The target is a bleomycin resistance protein from the Terrabacteria group, one of a family that protects bacteria by sequestering the antibiotic bleomycin. The site covered two helices and nearby loops, where charged side chains mingle with small hydrophobic ones.

Target sequence: MTFLAATPALPVRDVARAVAFYRERLGFESPHVDPGFAVMRRDRVEIHLWEANNPSCPGAEPFLAGSASCRVRVTGLPQLYAEFQAQGVVHPNGALAGRPWGVDDFTILDIDGNAIGFDAPTGADS

Starting antibody Fv: VH: QVQLVQSGAEVKKPGASVKVSCKASGYTFNILYIHWVRQAPGQGLEWMGRINVGSGRTKYAPRLQDRVTMTRDTSTSTVYMELSSLRSEDTAVYYCARLRLGEPDYWGQGTTVTVSS VL: DVVMTQSPLSLPVTLGQPASISCKSSQSLQLSGGSTFLNWFQQRPGQSPRRLIYWASDRDSGVPDRFSGSGSGTDFTLKISRVEAEDVGVYYCMQSLYDPYTFGQGTRLEIK

Predicted starting complex, target first:
């Protein structure tokens, strides 16, 4: 048996508006969309969006929108940082920086405040 | 603010190719996608596809996928749409556009491509 | 492809009177409560298109408040409360949820 991947599921207030944000600011495609749920994909990364205030969704509560985070390993981290800076989505405290444990990273906020960190090993994209 | 300025009119013969440019100018170049939309004389609007200006990734309308190529030059803030194997039904005005929801749209002035024998 | 069907295709209107344009999609454009991927464009004679409405009902900046959009799911309406001479042109609905993006056939508004 082999684990293959983990798929973040991020709570949002309005799936339609979140899908538009991920397409238009973060460059994702939306290969599958339903009321209250969407699959977002960029390259090999998949993120699921779910409507936090949907009464048909077990465990949904409106205050959960924006409460989650995830991290995505990427190549071309400096170029991606420049892309997301131009879109105005970089977290106020999440600018590109090196970490003591050997990665560089930055963080963005989505439309509802979910935090997505992007990282790469220091020097991988020099 | 943001302007999309397209290349000039083209007259082509059937079987040729045309390459239309769309240059973004003005203060902010935060455009992620540029879309291409065409309009045949007296007809409605047809979406041709889009290009991610940062990555160069494209999505094409299935009807045109085998003949259309979209590219960009980040150093000049310019995107290009090339349509090959031209037919008389490709005669149209070709528009580039930024179509982001929640922000003003921006359209190029249009480029007339005439395909005649 | 999602088919967008407009009616009427031709709309002669007396100056100062209201106008209404219907748009129907072959699939639901709604993923949340009232938020739907339906856009309205205006194209004046000889000009590039201009978006008037997005999210079915939200006016773009600088669009006069005599333009209003409504509807959800598959049925949408653009209304002009009092038609002015500058409103002459062709109006298109467009869906932006599914690729390829698709437009309605257009509605030609004319002053009679």
């Amino acid at each position: 048996m082999t684990f293959l991947a983990a798929t973040p599921a991020l709570p949002v207030r309005d799936v339609a508006r979140a899908v538009a944000f991920y397409r238009e600011r973060l460059g994702f495609e939306s290969p599958h969309v339903d009321p209250g749920f969407a699959v977002m994909r960029r390259d090999r990364v998949e993120i699921h969006l779910w409507e936090a205030n949907n009464p048909s969704c077990p465990g949904a509560e409106p205050f959960l929108a924006g409460s989650a985070s995830c991290r995505v390993r990427v190549t071309g981290l400096p170029q991606l940082y420049a892309e997301f800076q131009a879109q105005g989505v970089v977290h106020p405290n999440g600018a590109l920086a090196g970490r003591p444990w050997g990665v560089d990273d930055f963080t963005i906020l989505d439309i509802d405040g979910n935090a997505i960190g992007f990282d790469a090993p220091t020097g991988a994209d020099s | 603010q943001v302007q999309l300025v397209q290349s000039g009119a083209e007259v082509k013969k059937p079987g040729a190719s045309v390459k239309v440019s769309c240059k973004a100018s003005g203060y902010t170049f935060n455009i992620l996608y540029i879309h291409w939309v065409r309009q045949a004389p007296g007809q409605g609007l047809e979406w041709m596809g889009r290009i991610n200006v940062g990555s160069g990734r494209t999505k094409y309308a299935p009807r045109l996928q085998d003949r259309v190529t979209m590219t960009r030059d980040t150093s000049t803030s310019t995107v290009y749409m090339e349509l090959s194997s031209l037919r008389s039904e490709d005669t149209a005005v070709y528009y580039c556009a930024r179509l982001r929801l929640g922000e003003p749209d921006y359209w190029g002035q249009g480029t007339t491509v005439t395909v005649s024998s | 492809d999602v088919v967008m069907t407009q009616s009427p295709l031709s709309l002669p209107v007396t100056l100062g009177q209201p106008a209404s344009i219907s748009c129907k999609s072959s699939q639901s454009l709604q993923l949340s409560g009232g938020s739907t991927f339906l856009n309205w464009f205006q194209q004046r004679p000889g000009q590039s298109p201009r978006r008037l409405i997005y999210w079915a009902s939200d006016r773009d900046s600088g669009v006069p408040d005599r333009f209003s959009g409504s509807g959800s799911g598959t049925d949408f309406t653009l209304k002009i409360s009092r038609v002015e001479a500058e409103d002459v042109g062709v109006y298109y609905c467009m869906q932006s949820l599914y690729d390829p993006y698709t437009f309605g056939q257009g509605t030609r508004l004319e002053i009679k």

All structures and binding effects described here were predicted by computation, not measured. Antibody residues carry H: or L: for the heavy or light chain, target residues have no prefix, and numbering is sequential along each chain. Each variant was built from, and compared with, the best design so far, called the reference.

## Variant 1: H:N30E

H:N30E, in CDR-H1, ranked worse than the starting design and was dropped. H:Asn30 had hydrogen-bonded through its backbone to the target's Gln87, and the glutamate variant could not be placed with confidence. Glutamate offers the same backbone, so that contact alone did not explain the loss.

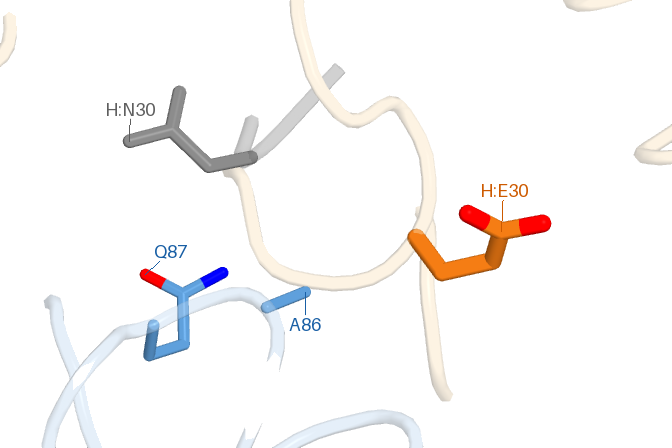
H:N30E overlaid on the reference pose near Ala86 and Gln87, with the old side chain gray, the new one orange and target residues blue. The close-ups each come from a single predicted structure, whose polar contacts are dashed; the description keeps to bonds found in a majority of the models.

## Variant 2: H:F29R

The neighboring substitution H:F29R ranked better and became the reference. H:Phe29 had only grazed Ala86, while arginine brushed both Ala86 and Gln87. A flexible, polar side chain may suit this edge of the site, though such light contacts offered little explanation.

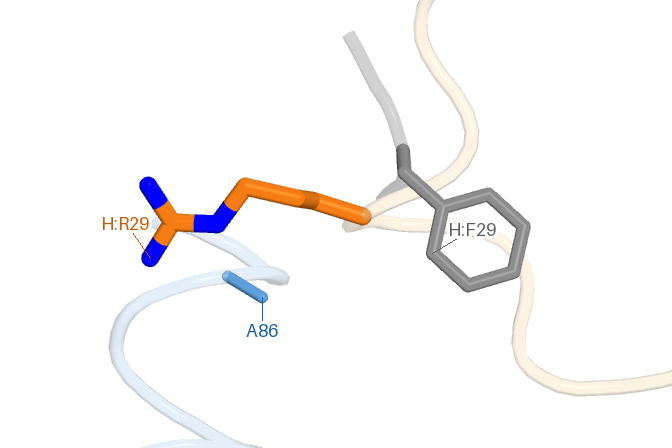
H:F29R beside the target's Ala86.

## Variant 3: H:R50E

Reversing a CDR-H2 charge with H:R50E ranked far worse. H:Arg50 had formed a salt bridge with Glu29, and the variant had no reliable pose. Setting one carboxylate against another probably turned attraction into repulsion, and the arginine stayed.

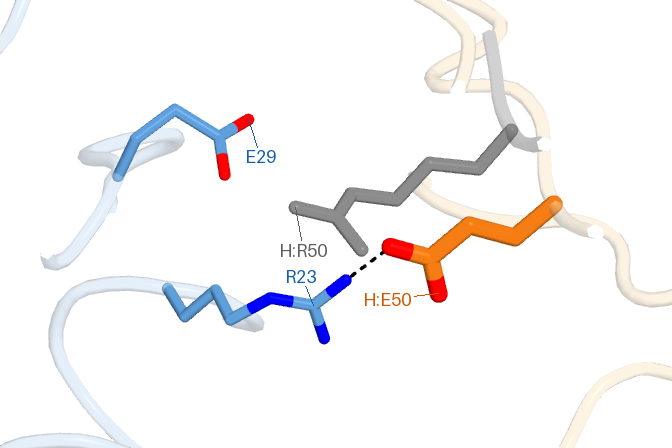
H:R50E with the target's Arg23 and Glu29.

## Variant 4: H:G54A

With H:G54A, also in CDR-H2, the design ranked better, and the substitution was carried forward. Glycine had made no lasting contact, whereas alanine rested against Glu83. Its methyl group plausibly filled a small space beside that helix and may also have steadied the loop.

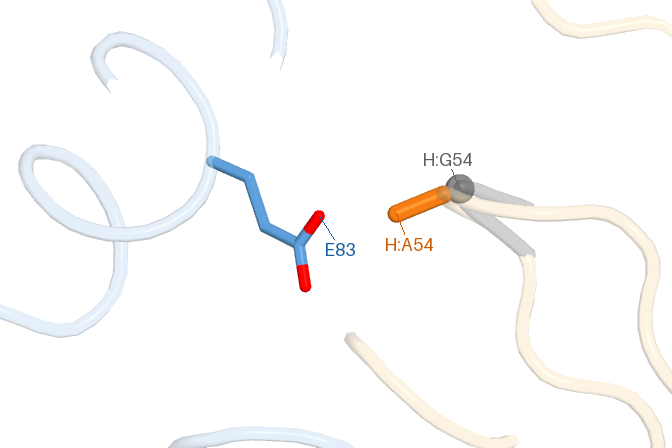
H:G54A next to the target's Glu83.

## Variant 5: H:R29K and L:S96T

Pairing H:R29K in CDR-H1 with L:S96T in CDR-L3 left the ranking about the same, and neither was kept. H:Arg29 lay against Ala86 in the reference, and lysine skimmed Ala86 and Gln87. L:Thr96 preserved the serine's backbone hydrogen bond to Arg23. Both conservative substitutions appeared tolerable, at least together.

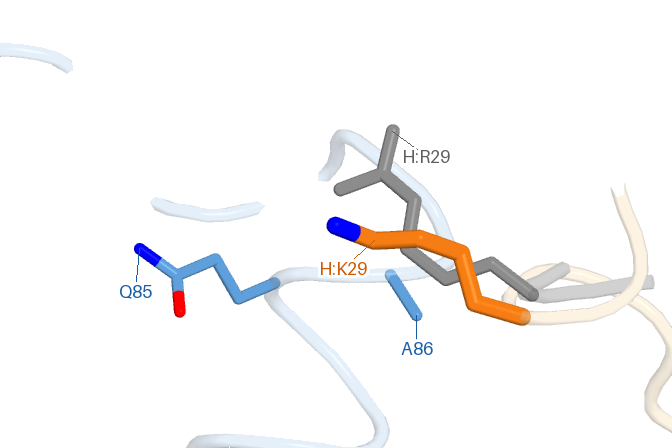
H:R29K near the target's Gln85 and Ala86.

## Variant 6: L:F37Y

The CDR-L1 substitution L:F37Y ranked far worse and was discarded. L:Phe37 had nestled against Ala16 and Val19, but with tyrosine the complex could not be modelled confidently. This hydrophobic patch probably offered neither room nor a suitable hydrogen-bond partner for the added hydroxyl.

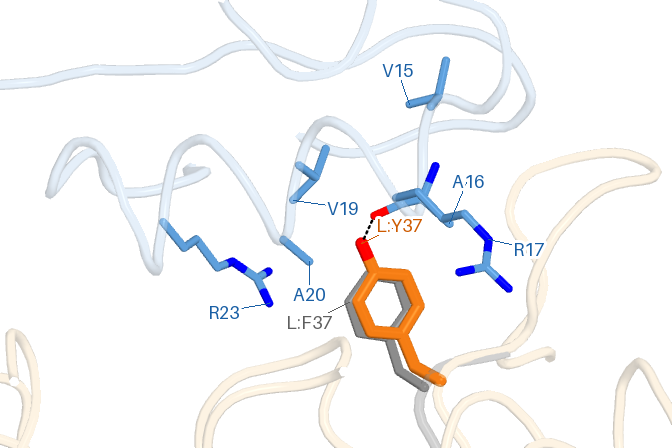
L:F37Y among the target's Val15, Ala16, Arg17, Val19, Ala20 and Arg23.

## Variant 7: H:R50M and H:R100K

Together, H:R50M in CDR-H2 and H:R100K in CDR-H3 ranked far worse, so both arginines remained. H:Arg100 had lain along Glu24 and Arg25, despite the latter's like charge, and hydrogen-bonded to Gln87 and the Glu24 backbone. The variant's pose was uncertain. Methionine cannot form the H:Arg50 salt bridge to Glu29, and lysine lacks arginine's broad hydrogen-bonding head, so either could have been responsible.

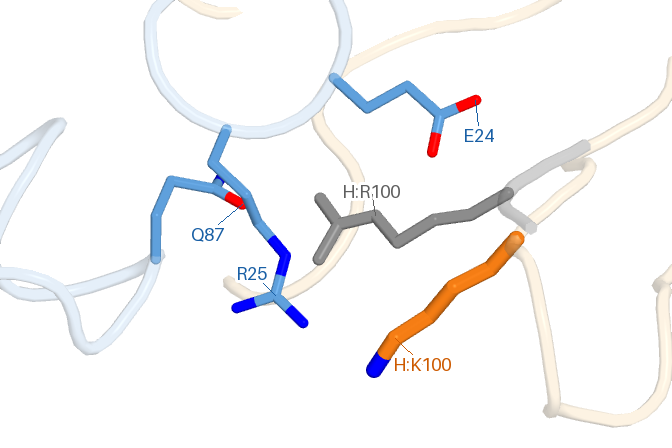
H:R100K overlaid on the reference pose, with the target's Glu24, Arg25 and Gln87.

## Variant 8: L:D58N and L:D99I

The variant carrying L:D58N in CDR-L2 and L:D99I in CDR-L3 ranked far worse and was set aside. The salt bridge from L:Asp58 to Arg17 dwindled to a faint touch. L:Asp99 had sat near the like-charged Glu29, and isoleucine found no stable contact. Elsewhere, H:Tyr33 gained contact with Arg23, while H:Arg100 lost its hydrogen bond to the Glu24 backbone. The lost polar interactions may have outweighed any relief from repulsion, but neither substitution was tested alone.

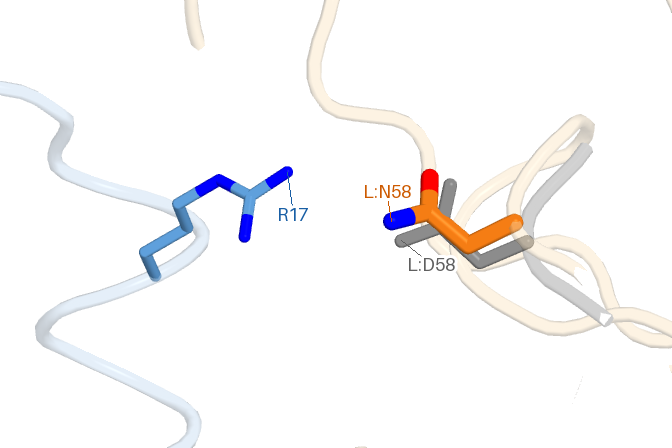
L:D58N beside the target's Arg17.

## Variant 9: L:L31D and L:S96K

Combining L:L31D in CDR-L1 with L:S96K in CDR-L3 ranked far worse, leaving the reference unchanged. L:Leu31 had fitted against Val15, Ala16, Val33 and Pro35, and the L:Ser96 backbone had bonded to Arg23. No dependable pose emerged. Burying aspartate among nonpolar residues would be costly, although the long, charged lysine could also have contributed.

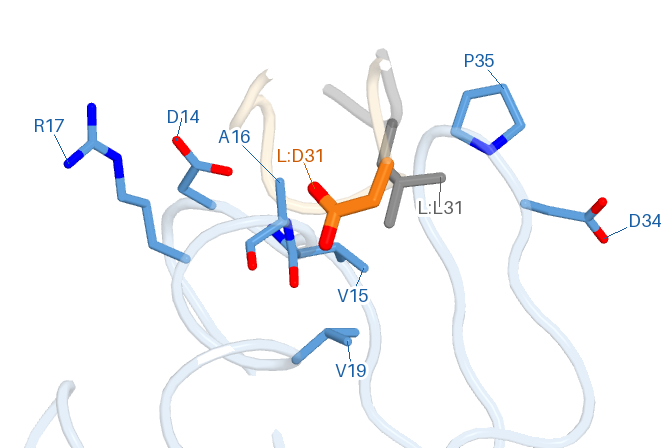
L:L31D overlaid on the reference pose, with target residues including Asp14, Val15, Ala16, Asp34 and Pro35.

## Variant 10: L:W55R and L:S96D

L:W55R in CDR-L2 plus L:S96D in CDR-L3 ranked far worse, and neither was retained. L:Trp55 had covered Ala16, Arg17 and Ala20, while the variant could not be positioned reliably. Arginine would replace a broad ring with a positive charge near Arg17, and aspartate might have disturbed the loop that bonded to Arg23. Their effects could not be separated.

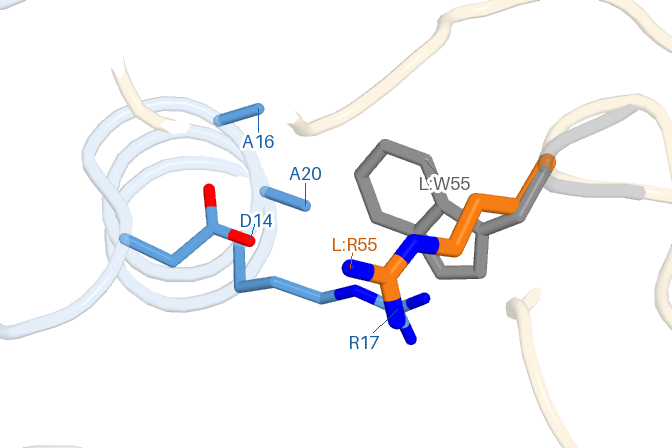
L:W55R overlaid on the reference pose, with the target's Asp14, Ala16, Arg17 and Ala20.

## Variant 11: H:G102E and L:S35K

H:G102E in CDR-H3 plus L:S35K in CDR-L1 ranked better, and both entered the reference. Where glycine had made no consistent contact, H:Glu102 formed a salt bridge with Arg17. L:Lys35 leaned on Arg17, giving up the serine's hydrogen bonds to Asp14 and Arg17. Meanwhile, L:Leu31 regained a backbone hydrogen bond with Gly36, and H:Tyr33 lost one to the Arg23 backbone. The new salt bridge was a plausible source of the gain, but was never tested alone.

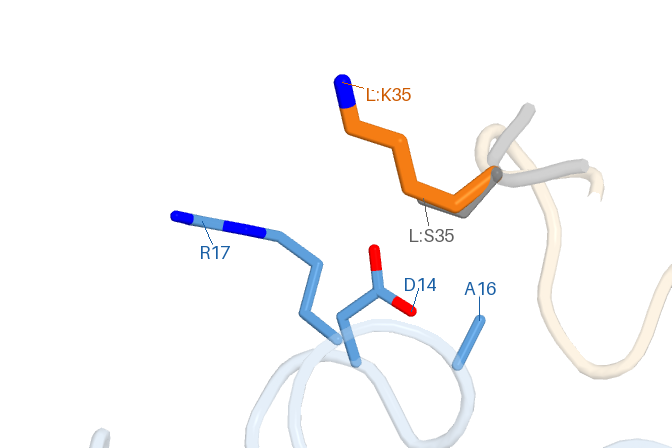
L:S35K near the target's Asp14, Ala16 and Arg17.

## Variant 12: L:Y98F

In CDR-L3, L:Y98F ranked about level with the reference and was not adopted. Either ring sat against Val33, suggesting that the tyrosine hydroxyl added little.

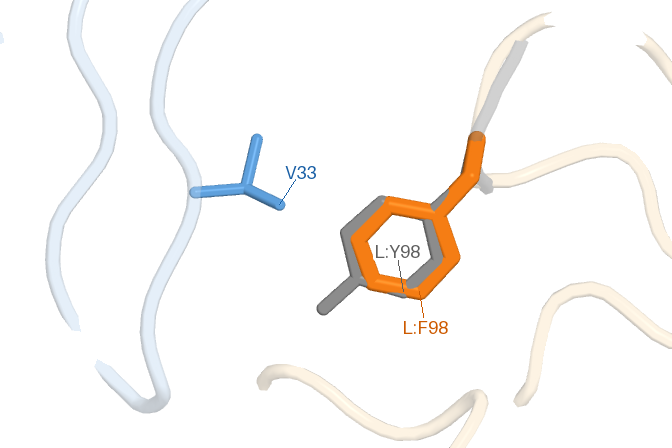
L:Y98F beside the target's Val33.

## Variant 13: L:L31F

With L:L31F in CDR-L1, the design ranked far worse, and leucine stayed. L:Leu31 had tucked among Val15, Ala16, Val33 and Asp34, its backbone bonded to that of Gly36. Phenylalanine left the pose in doubt. Both residues are hydrophobic, so the rigid ring was probably too large or poorly shaped for the space.

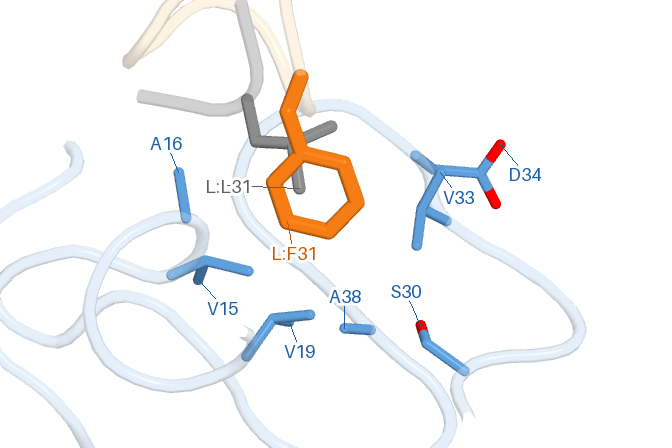
L:L31F among target residues including Val15, Ala16, Val19, Val33 and Asp34.

## Variant 14: L:S32Y

One position along CDR-L1, L:S32Y ranked far worse and was dropped. Serine had hydrogen-bonded to Asp14, whereas tyrosine reached Pro35, Gly36, Glu51 and Asn54. L:Leu31 also lost its backbone bond with Gly36, and L:Tyr98 its contact with Val33. The bulky ring seemed to gain its contacts by unseating other parts of the light chain.

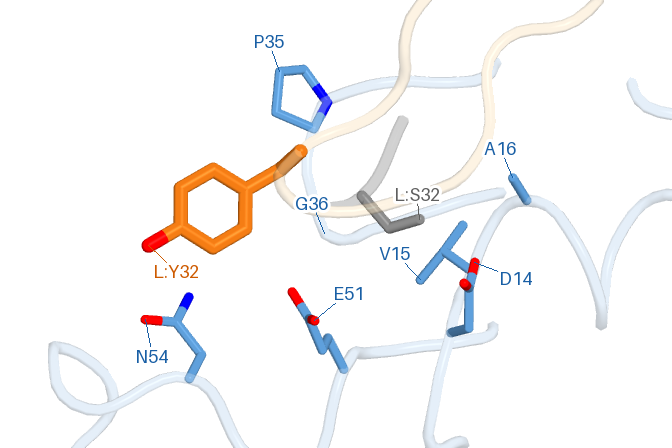
L:S32Y with target residues including Asp14, Pro35, Gly36, Glu51 and Asn54.

## Variant 15: L:K35N

L:K35N in CDR-L1 ranked about the same, so lysine remained. Asparagine kept the contact with Arg17 and added hydrogen bonds to Asp14 and Arg17. Those bonds may have done little more than replace bonds to water. The tie also suggested that a positive charge was unnecessary here.

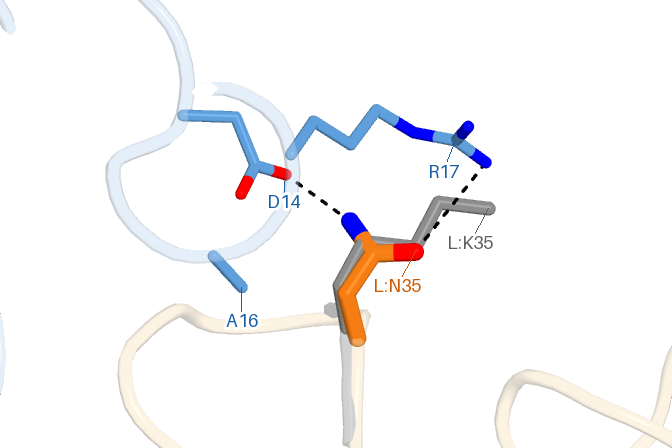
L:K35N near the target's Asp14, Ala16 and Arg17.

## Variant 16: H:R29E and H:R100E

The charge reversals H:R29E in CDR-H1 and H:R100E in CDR-H3 together ranked far worse and were discarded. Neither glutamate held a steady contact, whereas H:Arg29 had met Ala86 and H:Arg100 had engaged Glu24, Arg25 and Gln87. H:Leu101 also stopped resting against Glu24. Losing the richer H:Arg100 network may have mattered more, but the pair could not establish that.

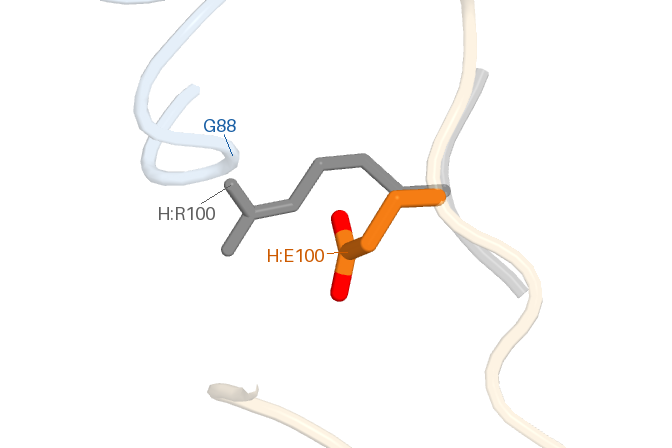
H:R100E near the target's Gly88, with the reference binder overlaid on the variant's pose.

## What the predictions favored

The best design was variant 11, which carried H:F29R, H:G54A, H:G102E and L:S35K. It ranked far better than the start and had a confidently predicted interface.

Final sequence: VH: QVQLVQSGAEVKKPGASVKVSCKASGYTRNILYIHWVRQAPGQGLEWMGRINVASGRTKYAPRLQDRVTMTRDTSTSTVYMELSSLRSEDTAVYYCARLRLEEPDYWGQGTTVTVSS VL: DVVMTQSPLSLPVTLGQPASISCKSSQSLQLSGGKTFLNWFQQRPGQSPRRLIYWASDRDSGVPDRFSGSGSGTDFTLKISRVEAEDVGVYYCMQSLYDPYTFGQGTRLEIK

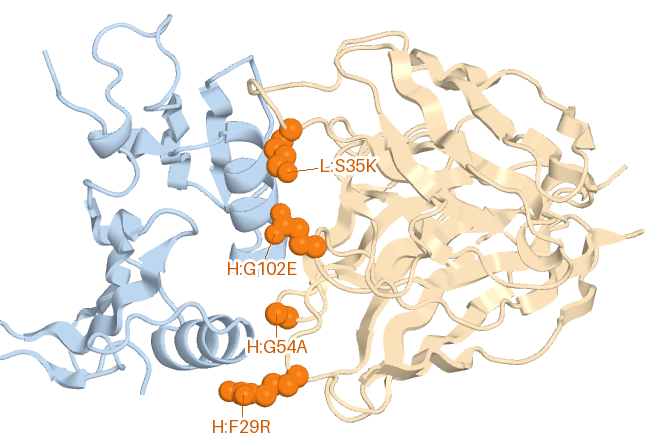
The final complex, with the target pale blue, the binder pale orange and side chains that differ from the start as orange spheres.

On the light chain, the predictions favored closely fitted hydrophobic side chains: L:Leu31 among Val15, Ala16 and Val33, L:Phe37 against Ala16 and Val19, and probably L:Trp55 over Ala20. Beside them, the small L:Ser32 bonded to Asp14. There was more freedom at L:35, which took lysine or asparagine, and at L:98, which took tyrosine or phenylalanine.

Around that patch, the favored design offered complementary charges, with H:Glu102 facing Arg17 and the unvaried H:Glu103 and H:Arg57 facing Arg25 and Asp43. H:Arg100 linked Glu24 and Gln87, while H:Ala54 and H:Arg29 touched Glu83 and Ala86. H:Arg50 and L:Asp58 also seemed worth keeping, although their salt bridges were absent from the final model. The evidence for H:Arg100, H:Glu102, L:Trp55 and L:Asp58 came only from paired substitutions.

The predictions argued against acids at H:30 and H:50, a hydroxyl on the L:37 ring, and bulky aromatics at L:31 or L:32. They favored preserving the snug hydrophobic fit and adding modest contacts or matching charges at its edges.